# Tuning an antibody against a bacterial deaminase

The target was a bacterial 2-iminobutanoate/2-iminopropanoate deaminase, an enzyme that clears reactive intermediates of amino acid metabolism. The modelled site consisted almost entirely of loops, and the binder was an antibody Fv with a heavy chain (HC) and a light chain (LC).

Target sequence: MKKAVSTNKAPQAIGPYSQGVSFGDLIFTSGQIPVNPASSEIPSGIKEQTKQVLSNISAVLEAAGSSMDKVLKTTVYIKDMNDFAAMNEVYSSFFKEPFPARTTVEVSRLPKDVFVEIEAVAYK

Starting Fv: VH: QITLKESGPTLVKPTQTLTLTCTVSGFSLTSYPVNWIRQPPGKALEWLGVIYTGGNKLYNAAFMSRLTITKDNSKNQVVLTMNNMDPVDTATYYCARDADFYEFGDFGYWGQGTLVTVSS VL: DIQMTQSPSSLSASVGDRVTITCKASQDINILVAWYQQKPGKAPKLLIYDAKYLQTGVPDRFSGSGYGTDFTFTISSLQPEDIATYFCQQDKKLPATFGQGTKLEIK

In silico complex, binder last:
Amino acid sequence: MKKAVSTNKAPQAIGPYSQGVSFGDLIFTSGQIPVNPASSEIPSGIKEQTKQVLSNISAVLEAAGSSMDKVLKTTVYIKDMNDFAAMNEVYSSFFKEPFPARTTVEVSRLPKDVFVEIEAVAYK
Amino acid sequence: QITLKESGPTLVKPTQTLTLTCTVSGFSLTSYPVNWIRQPPGKALEWLGVIYTGGNKLYNAAFMSRLTITKDNSKNQVVLTMNNMDPVDTATYYCARDADFYEFGDFGYWGQGTLVTVSS
Amino acid sequence: DIQMTQSPSSLSASVGDRVTITCKASQDINILVAWYQQKPGKAPKLLIYDAKYLQTGVPDRFSGSGYGTDFTFTISSLQPEDIATYFCQQDKKLPATFGQGTKLEIK
């Protein structure tokens, strides 16, 4: 019943997880970190990292037949809450009304010590 | 216990094709990518490429015209094929796995390596 | 490709000495550097990842620091078993690239 989502346009899975999973009309992405899928490059700053993370989410959703316009919920894991305004500026450019529900939490550490990780739930 | 072991010929003639097999144990190829890395005698390590859990590959652009990486998940084997070998390709060849998924790109588990000499 | 340049290329020190090796990246790699130990005839062993974090099982006499382009690896009190070649590696982007190595000897 559940179906794995896979694409070369988002970072490949490097452990026992899927890039995304669909069940019925719902799509769940794995937490995306700011890795460029072609080069494996991790950008240096919070704004470029946020852009890369949201681009990765968009690629997973497109592979599942969805889009950023169909995102219902995001969860933002941020290394330093003082970066929220910069993160939010980039974030706002990827969504339009009605905006997804959102959770934002500060965490002590993320993979590769990145500044931001985001996961999303969307519909087809 | 996580192990990787390279096997294949130790001597190859110029222009021939090198085929090396990495046999893994203690983890699944469906859960972890495997990398190939070589070290010419007395020189720096060179990353060759990676094969991901789903079978997608990325290659170092310097080698991509001659390089193929494949795997067989059921046999726990990753295979490196390198065409048109030249004496400058003489090196110790390693297969390696990332230390942990959040330490990706940092190679925590290595095979013992196999020296491949390219000579007529 | 990002070039990693190590200094010095070789180093001789006494047991108990503090040893410092540096690595310079050709462009900003944030903290994305790892350090390896390689003994003759053996595969590299990962000691430090992300500039400063010790891999599990690595003695705390090994440490690392740095940000941007300049990185330092330190052995606080050299031991006889530390004879090896040490390499830095960037993982900011593919291809992964490695320093040329620093050969450490005990005098």

All structures and outcomes here were computed, and none was confirmed by experiment. Numbering is sequential along each chain, without an antibody numbering scheme. Each trial altered the current lead, meaning the best design so far, and was compared with it.

## CDR-L3 and the heavy-chain loops

The first trial made the change LC K93N, at a CDR-L3 lysine that lay against target E41. With it in place, predicted binding was far weaker than for the starting design, which remained the lead. The variant could not be placed reliably on the target, but losing a long, positive side chain beside a glutamate was a plausible cause.

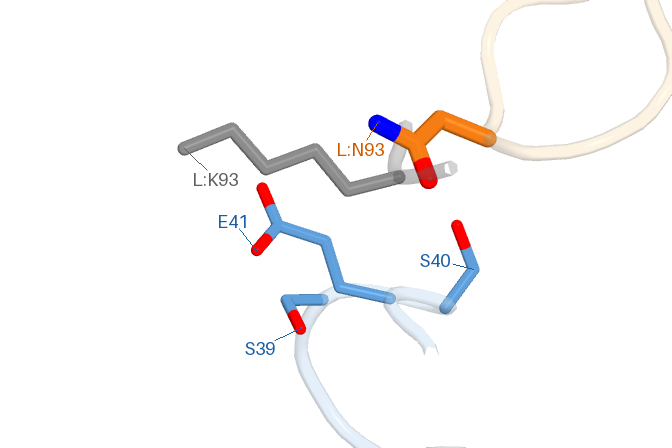
LC K93N is shown near target S39, S40 and E41, with the old side chain gray, the new one orange and target residues blue. Throughout, dashed lines are the polar contacts of just the one model drawn; some don't hold up in repeat predictions, and the text doesn't count them.

HC T53N replaced a CDR-H2 threonine that only grazed target A13. The variant showed improved binding in the model and became the current lead. The asparagine hydrogen-bonded to the backbone of target A13 and G15, although HC Y102 lost its backbone bond to target K112. The amide probably helped by reaching exposed backbone groups that the shorter threonine missed.

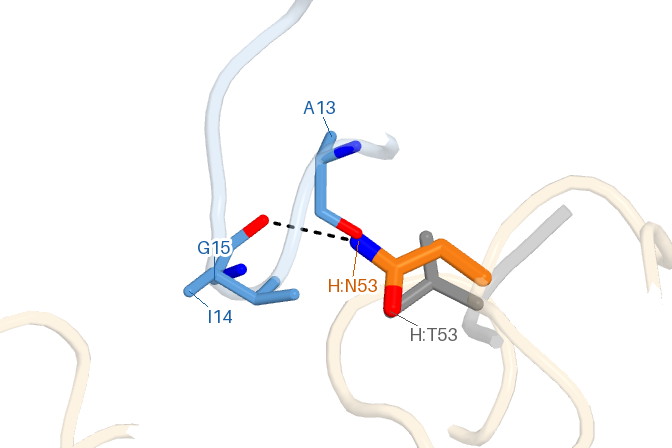
HC T53N is shown beside target A13, I14 and G15.

HC Y32G+N53G removed a CDR-H1 ring resting on target G15 and P16, along with the amide bonded to target A13 and G15. The predicted result was a large loss of binding, and the pair was dropped. No dependable pose emerged. Two glycines may have both emptied the interface and loosened the loops, but their effects could not be separated.

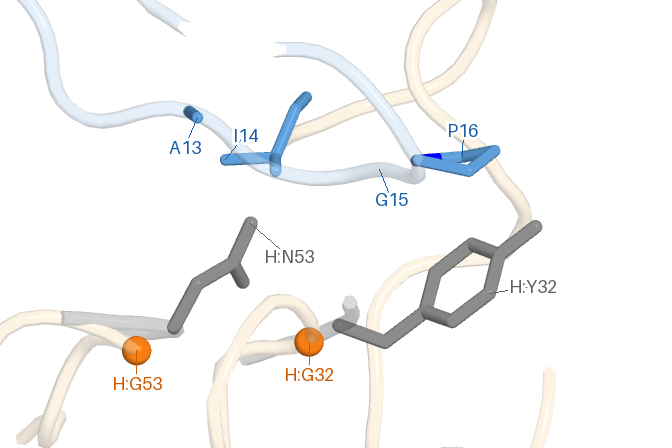
HC Y32G+N53G is shown along target A13 to P16.

HC Y32H put a smaller, more polar ring where tyrosine covered target G15 and P16. Predicted affinity went down sharply, so the tyrosine stayed. The complex was too uncertain to inspect. A glycine-proline stretch offers a fairly flat surface, which tyrosine's broad ring probably covered better.

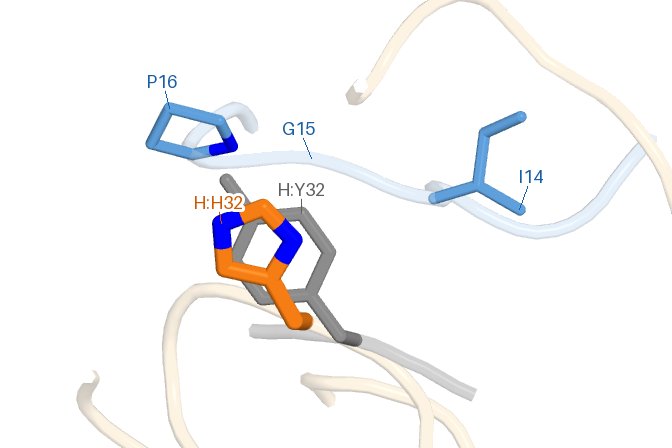
HC Y32H is shown beside target I14, G15 and P16.

## The light-chain face and its surroundings

LC Y53D replaced the CDR-L2 tyrosine lying against target R109. The modelled strength of binding shrank greatly, and the change was rejected. With no trustworthy pose, the reason remained an inference: an opposite charge may not replace the surface that an aromatic ring offers arginine.

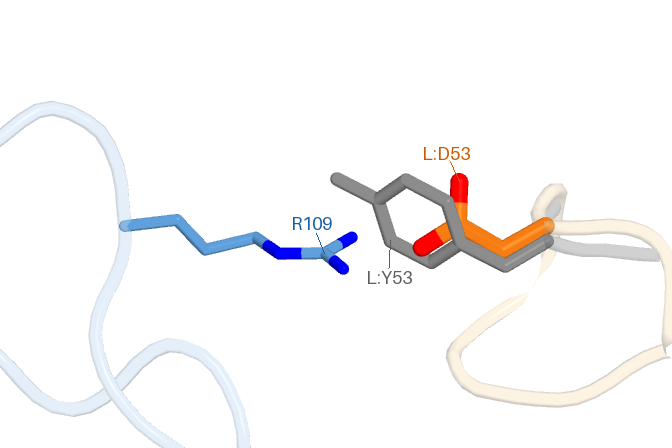
LC Y53D is shown with target R109, the variant laid onto the earlier design's pose.

LC N30L altered a CDR-L1 asparagine that had no consistent contact with the target. In the computational screen, it was predicted to strengthen binding, and it joined the current lead. The leucine settled against target S44, while LC D28 gained a hydrogen bond to that serine and LC K92 gained one to the backbone of target I42. The added packing may have helped seat these neighbours.

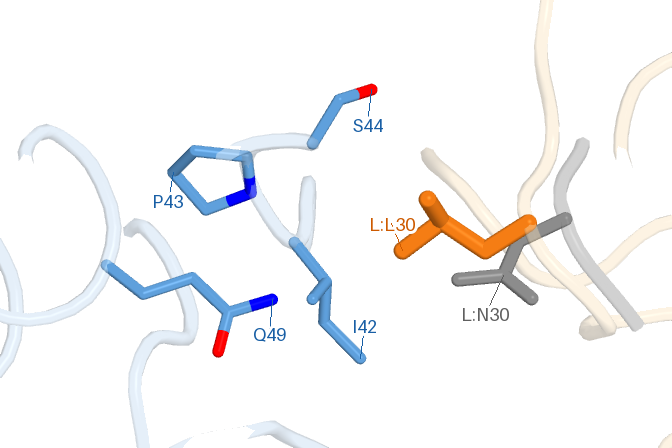
LC N30L is shown near target I42, P43, S44 and Q49.

LC K93V put a branched, nonpolar residue in place of the lysine touching target E41. With valine there, computed binding was far weaker than for the current lead, which kept its lysine. Valine touched target S39 and E41, and LC D50 gained a salt bridge to target R109, but LC K92 lost its recently gained hydrogen bond. Both replacements for LC K93 removed a positive charge, suggesting that charge mattered there even without a salt bridge.

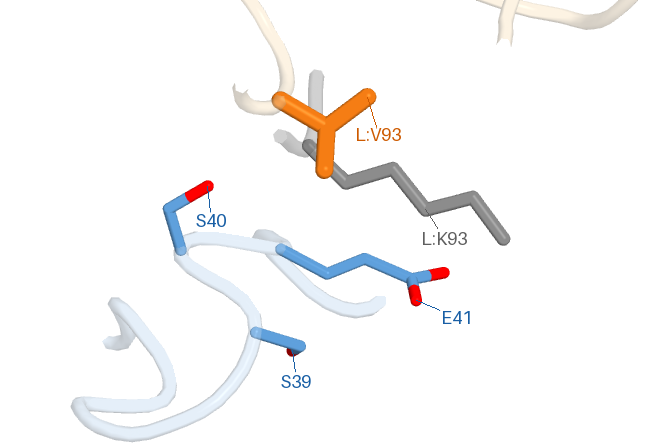
LC K93V is shown near target S39, S40 and E41.

The next trial combined HC D106W + LC I31N + LC Y49W. The aspartate had formed a salt bridge with target K112, the isoleucine had rested on target D113, and the framework tyrosine had brushed target R109. The variant showed essentially unchanged predicted binding and was not carried forward.

LC N31 hydrogen-bonded to target D113, while both tryptophans made only glancing contact. Target K112 lost its salt bridges to HC D106 and LC D50, and the latter came close to the like-charged target D113. Gains and losses may have cancelled.

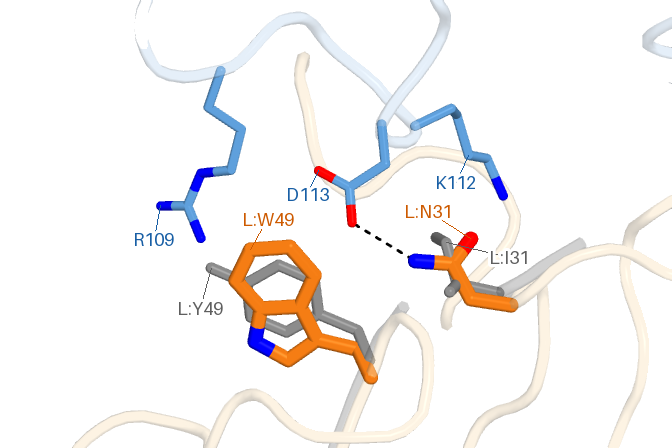
LC I31N+Y49W is shown with target R109, K112 and D113.

## The third loops and CDR-H2

HC N53P + HC Y102L + LC A96F altered three loops. The asparagine had bonded to the backbone of target A13, the tyrosine had leaned on target P111, and the alanine had made no lasting contact. The predicted result was an improvement in binding, and all three changes entered the current lead.

HC L102 met target I14 and Y17, a nonpolar patch suited to leucine. HC P53 only skimmed target A13, so the earlier hydrogen bond appeared dispensable here, and LC F96 had no consistent target partner. HC E103 and LC D91 gained hydrogen bonds to target K112, while HC D106 and LC D50 lost their salt bridges to it. A repacked CDR-H3 could explain the gain, but no single change could be credited.

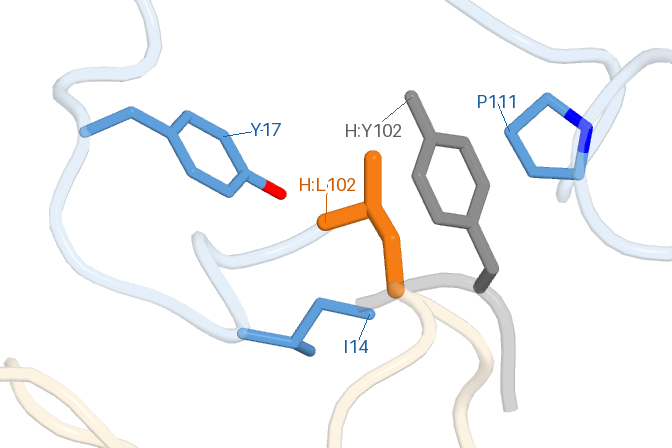
HC Y102L is shown with target I14, Y17 and P111.

LC K92N replaced a lysine that formed a salt bridge with target E41 and hydrogen-bonded to the backbone of target I42. Predicted affinity went down steeply, and the lysine was retained. The asparagine scarcely reached target S40, E41 and I42, and CDR-H3 lost some packing against target I14 and S40. Lysine's reach and charge probably both helped anchor this loop.

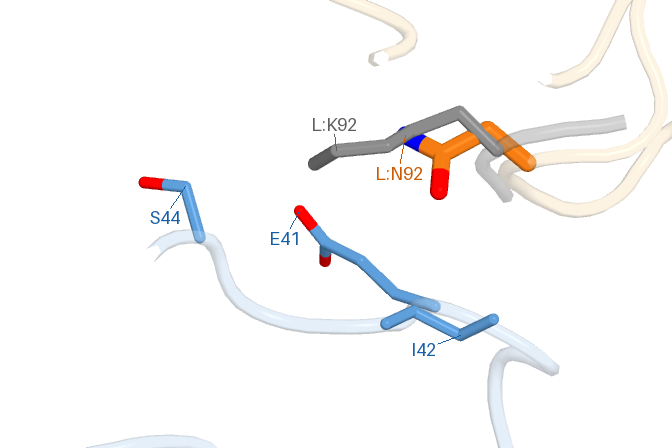
LC K92N is shown beside target E41, I42 and S44.

HC Y52F+N56T changed a tyrosine touching target Q12 and an asparagine touching target N8 and Q12. The computed strength of binding grew, and this variant became the current lead. The phenylalanine contacted target I14 as well as Q12, while the threonine hydrogen-bonded to target N8 and still touched Q12. A less polar ring near isoleucine and a well-placed hydroxyl may each have helped, though neither was tested alone.

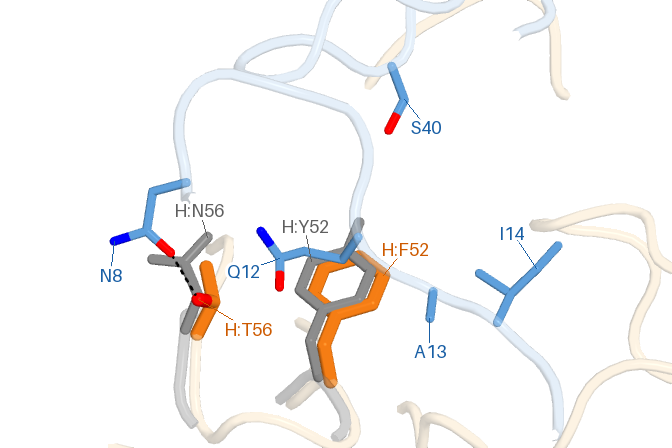
HC Y52F+N56T is shown with target N8, Q12, A13, I14 and S40.

## CDR-L2, CDR-L3 and CDR-H3

LC Y53D was then tried in this newer background, where the tyrosine still lay against target R109. It was predicted to weaken binding greatly and was left out. The aspartate did form a salt bridge with the arginine, but LC K52 brought a like charge close to it, and HC L102 lost contact with target I14 and Y17. Both trials of this change suggested that aromatic packing was worth more here than charge pairing.

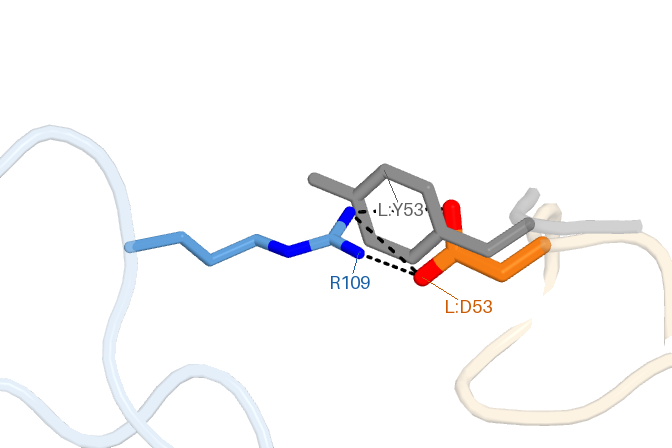
LC Y53D is shown beside target R109.

HC A99L + LC L94G changed an alanine with no regular target contact and a leucine that covered target S39 and S40, with a backbone bond to S39. With the pair in place, modelled binding was far weaker than for the current lead, and neither was kept. The glycine preserved the backbone bond but lost the packing. HC L99 found no stable target partner, while HC F101 took over from CDR-H1 on target G15 and P16. Either the missing leucine or the heavy-chain rearrangement could have been responsible.

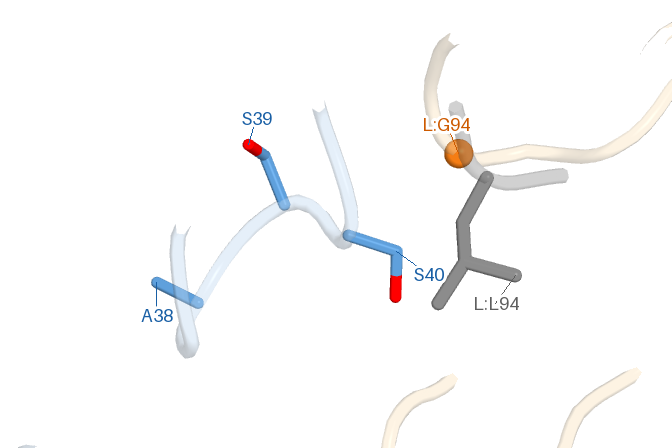
LC L94G is shown near target A38, S39 and S40.

HC E103Q neutralised a glutamate that lay against target P111 and K112 and hydrogen-bonded to that lysine's backbone. Predicted affinity went down, so the glutamate stayed. Glutamine made only faint contact with target K112, and CDR-H1 again gave way to HC F101. The carboxylate may have been the better hydrogen-bond acceptor, helping hold CDR-H3 in place.

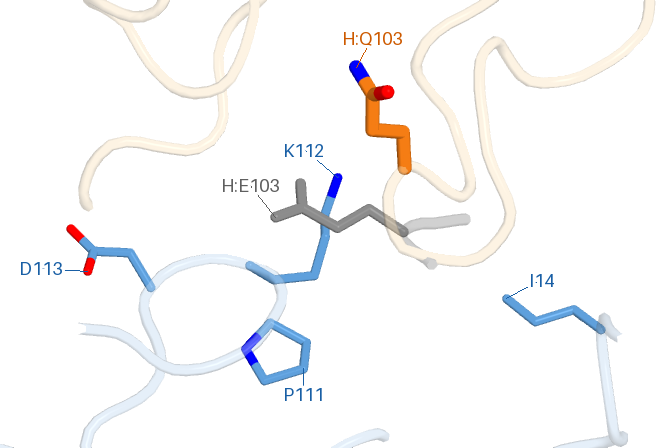
HC E103Q is shown with target I14, P111, K112 and D113.

## The whole interface

The best design carried HC Y52F+T53P+N56T+Y102L and LC N30L+A96F, and its predicted binding was far stronger than that of the start.

Final Fv: VH: QITLKESGPTLVKPTQTLTLTCTVSGFSLTSYPVNWIRQPPGKALEWLGVIFPGGTKLYNAAFMSRLTITKDNSKNQVVLTMNNMDPVDTATYYCARDADFLEFGDFGYWGQGTLVTVSS VL: DIQMTQSPSSLSASVGDRVTITCKASQDILILVAWYQQKPGKAPKLLIYDAKYLQTGVPDRFSGSGYGTDFTFTISSLQPEDIATYFCQQDKKLPFTFGQGTKLEIK

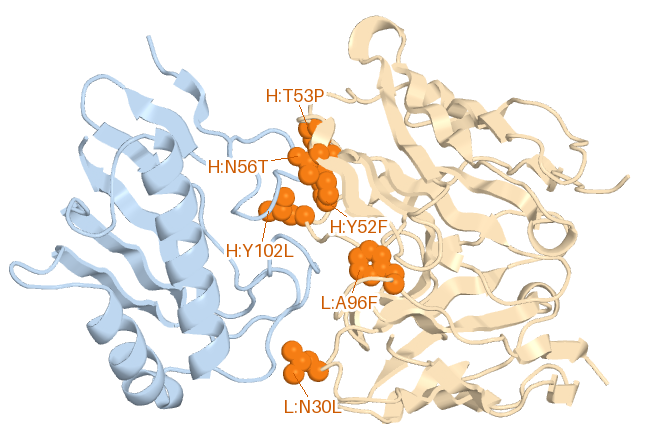
The final complex is shown with the target pale blue, the binder pale orange and side chains that differ from the start as orange spheres.

The predictions favored a binder that engaged three target loops. Along target N8 to Y17, they preferred tyrosine at HC 32, with phenylalanine at HC 52, threonine at HC 56 and leucine at HC 102 supported only in combinations. Along target S39 to S44, they favored lysines at LC 92 and 93, flanked by leucines at LC 30 and probably LC 94. Along target R109 to D113, they favored an aromatic ring at LC 53 and glutamate at HC 103, while the unvaried LC D91 supplied a salt bridge to target K112.

They argued against removing positive charge near target E41, neutralising HC E103, cutting contact residues down to glycine, or trading the tyrosines at HC 32 and LC 53 for smaller polar groups, even where a salt bridge was on offer.